# Shaping an antibody interface on a high-potential iron-sulfur protein

The target is a high-potential iron-sulfur protein from Pseudomonadota, a small bacterial electron carrier. The site combines helices and loops, and the binder is an antibody Fv.

Target sequence: MSNEESNESRRRFLKIAAGTAAVAVVAGGLPRMARAADLPHVTDADPTAKALGYVEDNTTTKNPKHKAGDDCSNCQFYSGGPTGYGPCQLFPGKSVSAKGWCVSHSPKKA

Starting design: VH: QVQLLESGAELARPGASVKLSCKASGYTYTNYLMQWVRQRPGQGLEWIGAILRYPGLARYSQKFKGKATLTADTSSSTASMQLSSLASEDSAVYYCARSAGEIRYWGQGTSVTVSS VL: DIQMTQSPSSLSASLGGKVTITCKANQDIYDMLAWYQHKPGKGPRLLIYYADDLQSGISSRFSGSGSGRDYSFSISNLEPEDAATYYCLQDFEDPFTFGGGTKLEIK

In silico complex, binder last:
Amino acid sequence: MSNEESNESRRRFLKIAAGTAAVAVVAGGLPRMARAADLPHVTDADPTAKALGYVEDNTTTKNPKHKAGDDCSNCQFYSGGPTGYGPCQLFPGKSVSAKGWCVSHSPKKA
Amino acid sequence: QVQLLESGAELARPGASVKLSCKASGYTYTNYLMQWVRQRPGQGLEWIGAILRYPGLARYSQKFKGKATLTADTSSSTASMQLSSLASEDSAVYYCARSAGEIRYWGQGTSVTVSS
Amino acid sequence: DIQMTQSPSSLSASLGGKVTITCKANQDIYDMLAWYQHKPGKGPRLLIYYADDLQSGISSRFSGSGSGRDYSFSISNLEPEDAATYYCLQDFEDPFTFGGGTKLEIK
């Protein structure tokens, strides 16, 4: 049975915000999606990642359940952006690669 | 529309086990994450754990490890929770809830009463 | 474990009024906070998710705000049907934890 079963650097986004022209950017916060991208990445040490066969690059899995084109960015459990890292309901407190994959992949419905 | 129907009220003696079930209808995804939550009399809500239907992977609050066992039926939209070694402090209303991005759909609750 | 401190534990307010309920987490929860309405004999009803997103089908009289560790929930133009117990929930990391609840009475 799985288990318990992870502070991120915000410097990149702060640099981008500080470099923009005098647009009234909200000084007190980053966009919600950008903050979630700073969550600790799921690693091979995560017991849930091991149990689900999670890979950061879907093209590297040899799992026969994987279909070409399936990745986290088109999965119902993923709520991040189309690239980079974002939250997944299966990995609370962490982020997964948008180009990753696991055996529980379930395509978003139109 | 999604509906979650929980099994009926349970009356049990100390030391017994009960199995609560939760069946979804109107749900369009074949895989799902089902949450379980309880409310003891006069208390707030407490998260017990969650089960991912495929591949049947469950997560538990540490408090409920050994007390609760979560399963999901591979052929239907039914998830179950078994409560073992019941004691009076296990008397509560137990809810199932299904995530749709966030925990959105809730059952009506199943009352479990443990008395000698 | 993340502790959610919800205030107040109860309040009483008049029809047409406005109330505000707060939840404070003991660490950053990255806006992964939801608000629920709970009435006796029924399952909780989701009102707000991601701190400030109104759930589909829920009245715009309900609103949420906040970030980091500090979150607020408000009900404006109170109606009799708003009498209930309200809970915040953090779903950032396991174990998911609820605030202690706020029982709202309408006078």

Structures and outcomes here are all computational predictions, with no binding measured. Binder residues carry H: for the heavy chain or L: for the light chain, numbered sequentially along each chain; unprefixed residues are the target's.

At the start, the heavy chain meets Leu52, Gln76, Phe77, Gln89, Leu90 and Ser104, while the light chain reaches Arg32, Arg35, Leu39, Pro87 and Gly93. Both touch Pro92. Each trial is made on, and compared with, the working design, the best one so far.

## The heavy-chain loops and their light-chain neighbours

Trial 1 makes H:A58V + H:R59S, and predicted affinity is much lower. Position H:58 has no steady contact with either side chain. H:Arg59 lies against Pro92, a contact the short serine does not keep. The binder shifts, and L:Asp31 and L:Tyr50 lose interactions with Arg32. Losing the arginine's reach is a plausible cause, though the valine could also disturb the loop.

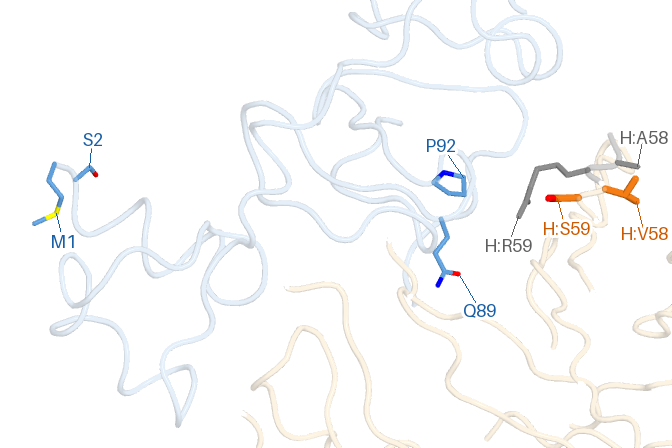
H:R59S and H:A58V with target Gln89 and Pro92, showing old side chains in gray, new ones in orange and target residues in blue. The close-ups each come from a single predicted structure, whose polar contacts are dashed; the discussion ignores those that don't recur across predictions.

With H:Y54D + L:E93D in trial 2, predicted affinity is higher. H:Asp54 gives up the tyrosine's contacts with Lys65 and Val103 but keeps its backbone hydrogen bond to Ser104, so the ring appears dispensable. L:Asp93 settles against Gly93, which the longer glutamate only grazed, while L:Phe96 leaves Pro92. Neither change can be credited alone, and both enter the working design.

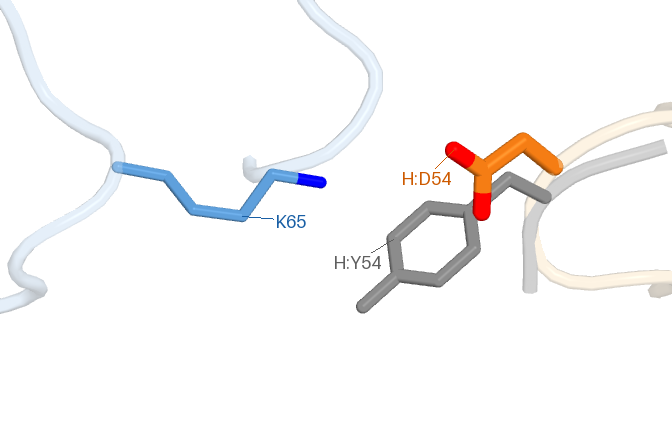
H:Y54D with target Lys65, the old binder overlaid on the new pose.

Trial 3, H:N31S + L:D93F, lowers predicted affinity. H:Ser31 keeps the backbone hydrogen bond to Gln76 but loses the asparagine's contact with Phe77, perhaps because it is too short. L:Phe93 still meets Gly93. The binder moves, breaking light-chain links to Glu8 and Lys15 in the target's N-terminal segment, which the working design also touches.

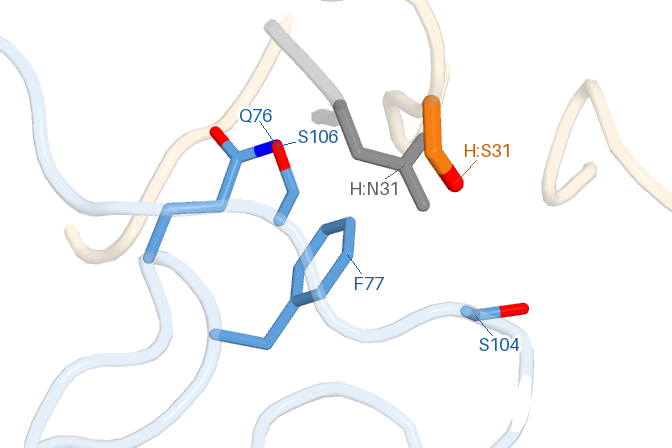
H:N31S with target Gln76, Phe77, Ser104 and Ser106.

Predicted affinity falls sharply in trial 4, with H:L33R + L:D53I. H:Leu33 nestles against Phe77, Gln89 and Leu90, whereas arginine only brushes Gln89 and Pro92. A long, charged side chain probably suits this largely nonpolar patch poorly. L:Ile53 also forfeits salt bridges to Arg11 and Lys15, and the repositioned binder loses the bond from H:Asn31 to Gln76.

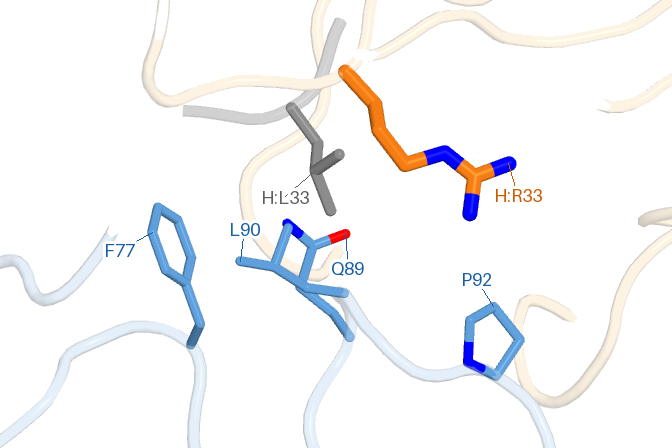
H:L33R with target Phe77, Gln89, Leu90 and Pro92.

## The N-terminal segment and the nonpolar patch

In trial 5, H:Y105V + L:S56P leaves predicted affinity about the same. Position H:105 has no steady target contact before or after. L:Ser56 touches and hydrogen-bonds to Glu4, and proline does neither. The salt bridge from L:Asp53 to Lys15 also goes, suggesting that these N-terminal contacts contribute little. The working design stays as it is.

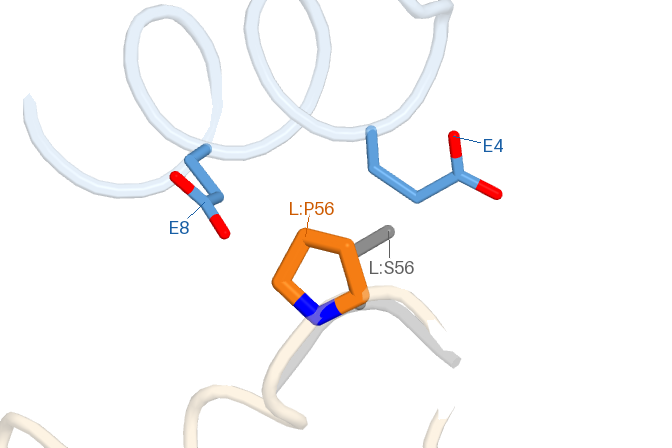
L:S56P with target Glu4 and Glu8.

Trial 6 pairs H:L52N + L:D52L and gives much lower predicted affinity. H:Leu52 spans the target's Leu52, Phe77 and Leu90. Asparagine retains only Leu90 of these and adds a hydrogen bond to Ser104, apparently poor compensation for the nonpolar contact lost. L:Leu52 also drops the aspartate's salt bridge to Lys15, so the cost may be shared.

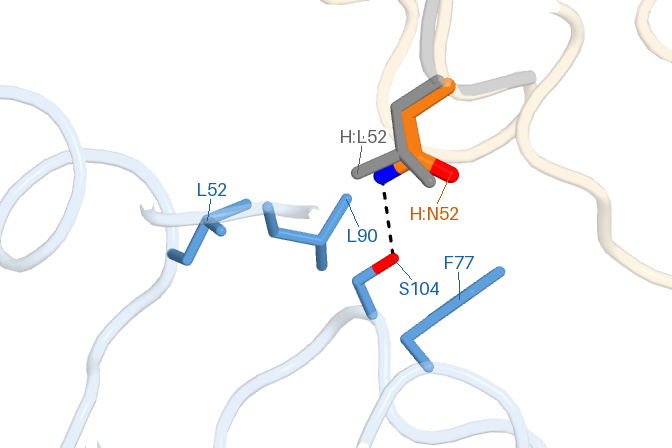
H:L52N with target Leu52, Phe77, Leu90 and Ser104.

For H:A100G + L:D53T, trial 7, predicted affinity is essentially unchanged, and the pair is not kept. Alanine and glycine at H:100 both sit at the fringe of Gln76 and Gln89. L:Thr53 loses the salt bridges to Arg11 and Lys15, and as the binder shifts, H:Arg59 gains a hydrogen bond to the Gln89 backbone. Those bridges seem expendable, which points toward H:L33R as the larger problem in trial 4.

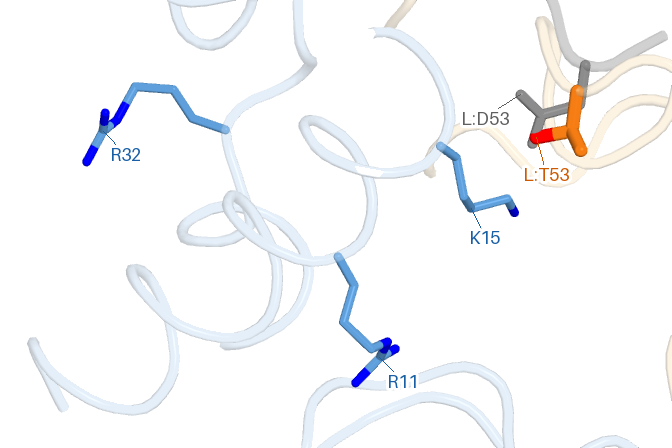
L:D53T with target Arg11, Lys15 and Arg32.

Trial 8 introduces L:Y30K + L:Y49E, and predicted affinity is lower. L:Tyr30 covers Arg35, Ala36 and Leu39; lysine keeps only Leu39. In the framework, L:Glu49 loses the tyrosine's hydrogen bond to Glu8. Each change puts a charge near a like charge on the target, which may explain why the binder moves and loosens its hold on Arg32 and Pro87.

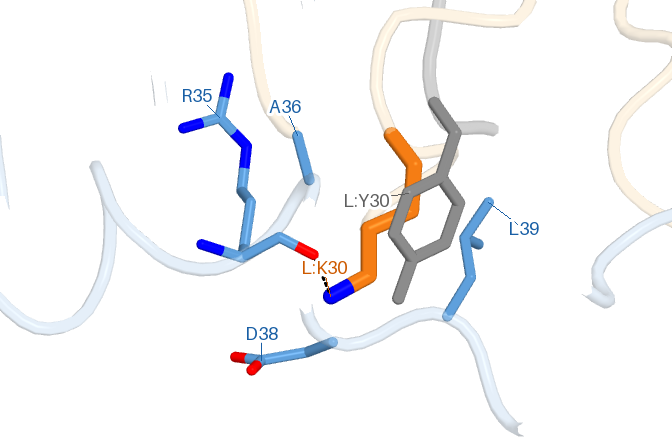
L:Y30K with target Arg35, Ala36, Asp38 and Leu39.

## Around Gln76, Phe77 and Gln89

Trial 9 brings H:G101S + L:D91N, and predicted affinity rises. The backbone of H:Gly101 bonds to Gln89, while serine instead makes a backbone-to-backbone hydrogen bond with Gln76. L:Asn91 bonds to Gln89 through its own backbone, where the aspartate had no steady contact. H:Ala100 now meets Phe77, H:Arg59 bonds to the Gln89 backbone and L:Tyr50 reaches Ser79, although contacts with Thr48 and Glu8 go.

Both new bonds at the changed positions use the binder's backbone, so the side chains may act by adjusting how the loops sit. The pair joins the working design.

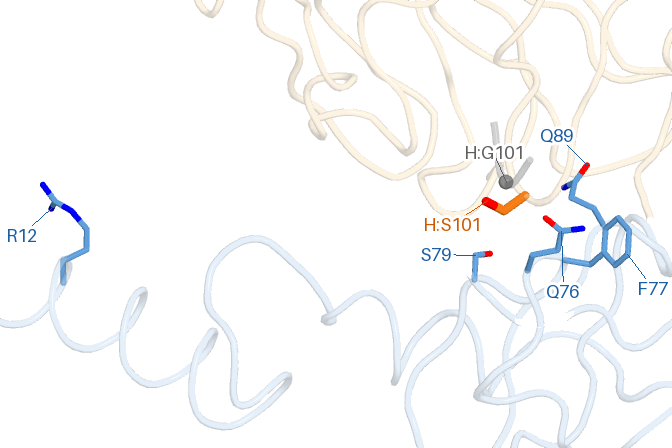
H:G101S with target Gln76, Phe77, Ser79 and Gln89.

H:L52M + L:D94W, in trial 10, gives far lower predicted affinity. Methionine keeps the target's Leu52 and Leu90 but misses Phe77, suggesting that shape matters here as well as hydrophobicity. L:Trp94 touches Pro92 as the aspartate did, yet H:Arg59 loses both Pro92 and the Gln89 backbone, possibly crowded out by the large ring. The bond from L:Asn91 to Gln89 also goes, and new hydrogen bonds elsewhere do not appear to compensate.

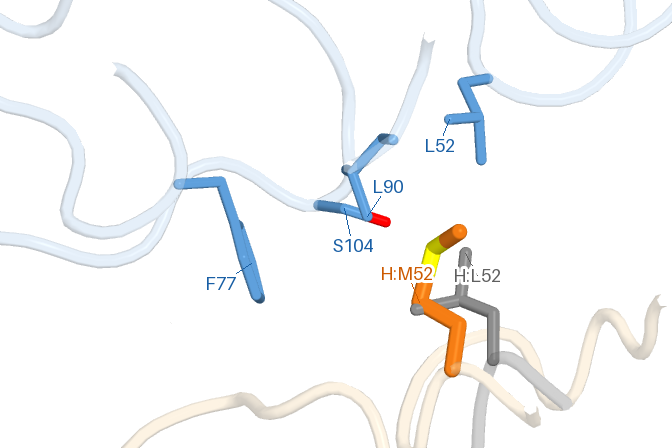
H:L52M with target Leu52, Phe77, Leu90 and Ser104.

Trial 11 tests H:T30A + H:R59H, and predicted affinity drops steeply. Position H:30 makes only glancing contacts either way. H:His59 loses the hydrogen bond to the Gln89 backbone and scarcely reaches Pro92, while H:Asn31, H:Leu33 and H:Ala100 all come away from Phe77. Together with trial 1, this suggests that H:59 needs arginine's length.

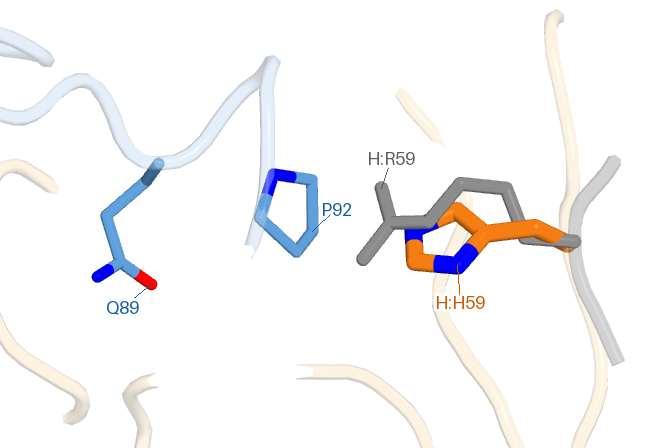
H:R59H with target Gln89 and Pro92.

After H:L52R + H:S101T in trial 12, predicted affinity is much lower. H:Arg52 touches Phe77 and bonds to Ser104 but abandons the target's Leu52 and Leu90. H:Thr101 leans on Phe77 and loses the backbone bond with Gln76, and H:Asp54 no longer bonds to Ser104. Every replacement of H:Leu52 has now lost part of the nonpolar patch, though each came with another change.

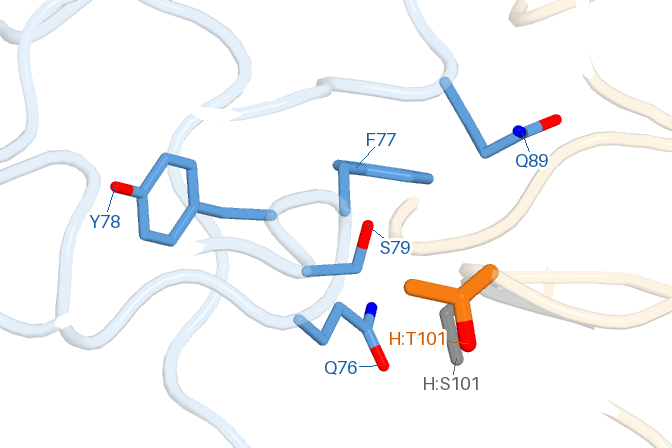
H:S101T with target Gln76, Phe77, Ser79 and Gln89, the old binder overlaid on the new pose.

Trial 13 combines H:Y32V + H:P55V, with lower predicted affinity. H:Tyr32 only skims Gln76 and Phe77, and valine has no steady contact. H:Val55 meets the target's Leu52 just as proline did. These direct contacts explain little. However, H:Asn31 and H:Ala100 lose Phe77 and H:Asp54 loses its Ser104 bond, so the original residues may help hold their loops in shape.

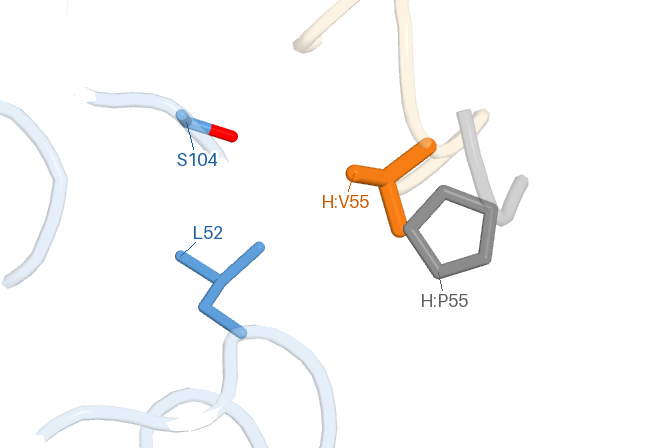
H:P55V with target Leu52 and Ser104.

Predicted affinity is lower for trial 14, H:N31K + L:D53G. Lysine keeps the backbone bond to Gln76 but lies against Ser104 and Ser106 instead of Phe77, which H:Ala100 also loses. L:Gly53 gives up a salt bridge to Arg32, the aspartate's partner in this working design. Either change could matter, but serine and lysine at H:31 share the loss of Phe77.

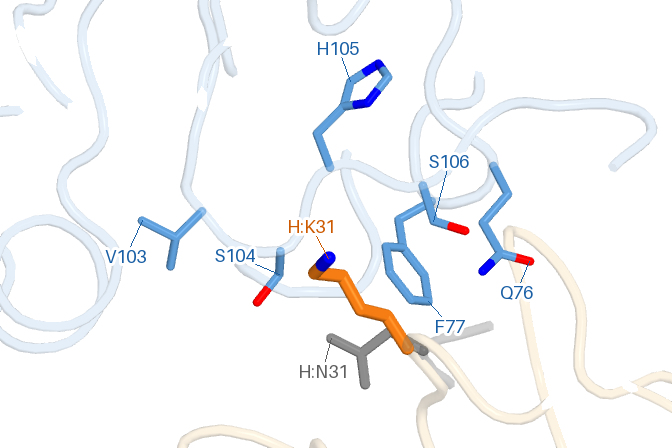
H:N31K with target Gln76, Phe77, Ser104 and Ser106.

## The light-chain rim and the CDR3 loops

Trial 15, L:Y30E + L:Y50Q, has little effect on predicted affinity and is not carried forward. L:Glu30 loses Arg35 and Leu39 and sits near the like-charged Asp38. L:Gln50 gives up the tyrosine's contact and backbone bond with Arg32, and L:Asp52 loses its bridge to that residue. The contacts do not explain the tolerance, but it shows that losing L:Tyr30 need not bring the decline seen in trial 8.

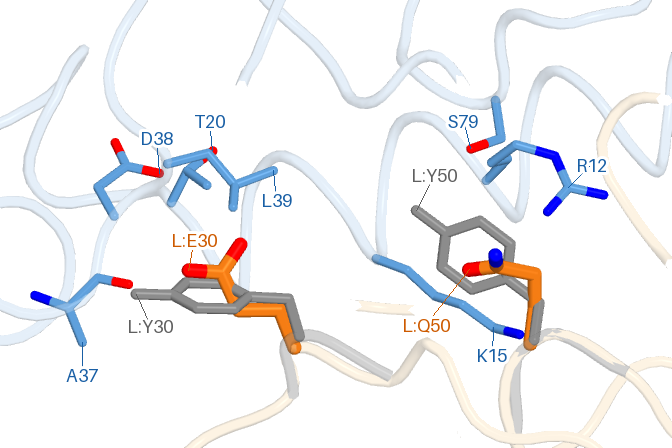
L:Y50Q and L:Y30E with target Arg12, Asp38, Leu39 and Ser79, the old binder overlaid on the new pose.

In trial 16, H:S101G + L:D94E lowers predicted affinity. The restored glycine switches its backbone bond from Gln76 back to Gln89. L:Glu94 still touches Pro92, but H:Arg59 leaves Pro92 and trades the Gln89 backbone for that of Leu90, and H:Leu33 loses Phe77. This fits a role for H:Ser101 without isolating it, since both larger residues tried at L:94 coincide with a displaced H:Arg59.

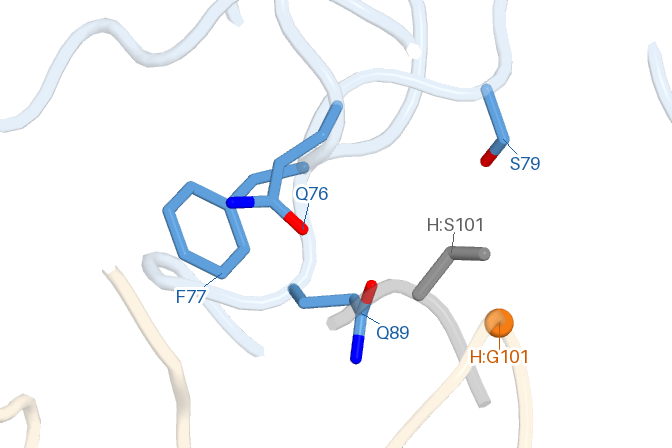
H:S101G with target Gln76, Phe77, Ser79 and Gln89.

With L:D52W + L:F92Q in trial 17, predicted affinity holds roughly steady, and the working design is retained. Tryptophan replaces a salt bridge to Arg32 with a faint touch. L:Gln92 loses the ring's contacts with Leu39 and Gly93 but preserves the backbone-to-backbone bond with Gly93, which may matter more than the side chain.

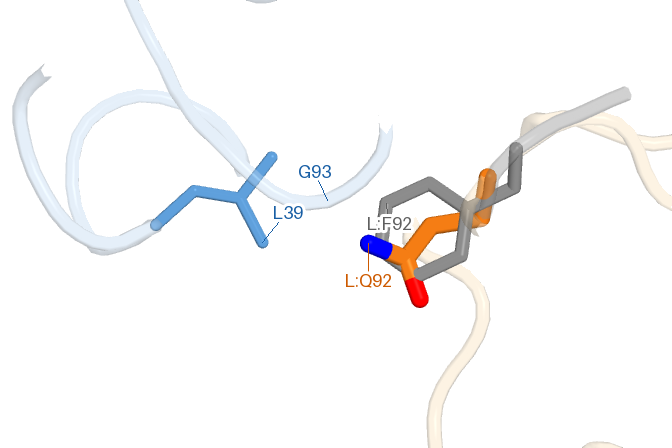
L:F92Q with target Leu39 and Gly93.

## The resulting design

The best design is the one from trial 9, carrying H:Y54D + H:G101S + L:D91N + L:E93D. Its predicted affinity is much higher than the starting design's, and its interface is modelled with confidence.

Final design: VH: QVQLLESGAELARPGASVKLSCKASGYTYTNYLMQWVRQRPGQGLEWIGAILRDPGLARYSQKFKGKATLTADTSSSTASMQLSSLASEDSAVYYCARSASEIRYWGQGTSVTVSS VL: DIQMTQSPSSLSASLGGKVTITCKANQDIYDMLAWYQHKPGKGPRLLIYYADDLQSGISSRFSGSGSGRDYSFSISNLEPEDAATYYCLQNFDDPFTFGGGTKLEIK

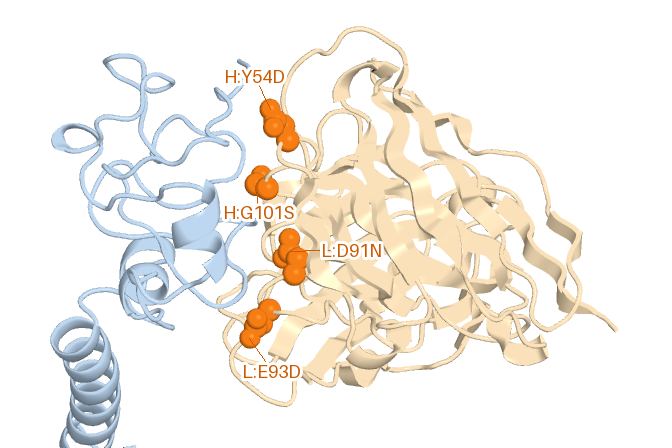
The whole final complex, with the target in pale blue, the binder in pale orange and side chains that differ from the start as orange spheres.

## What this target wants from a binder

Because the changes came in pairs, preferences at single positions are inferences. The predictions favor leucines at H:33 and H:52, covering the patch formed by the target's Leu52, Phe77 and Leu90. They favor asparagine at H:31 beside Phe77, and arginine at H:59 reaching Pro92 and the Gln89 backbone. Lost contact with Phe77 recurs among designs with lower predicted affinity.

Around that core, small polar residues are favored: H:Ser101, L:Asn91 and H:Asp54, whose backbones bond to Gln76, Gln89 and Ser104 respectively, along with L:Asp93 against Gly93. H:Tyr32 and H:Pro55 are worth keeping as likely loop supports. The light-chain contacts with Arg32, Leu39 and the N-terminal segment look more forgiving.

The predictions argue against polar, charged or differently shaped replacements for the core leucines, shorter residues at H:59, larger ones at L:94, and new charges placed beside like charges at L:30 and L:49 together. An added hydrogen bond is not expected to make up for uncovering the nonpolar patch.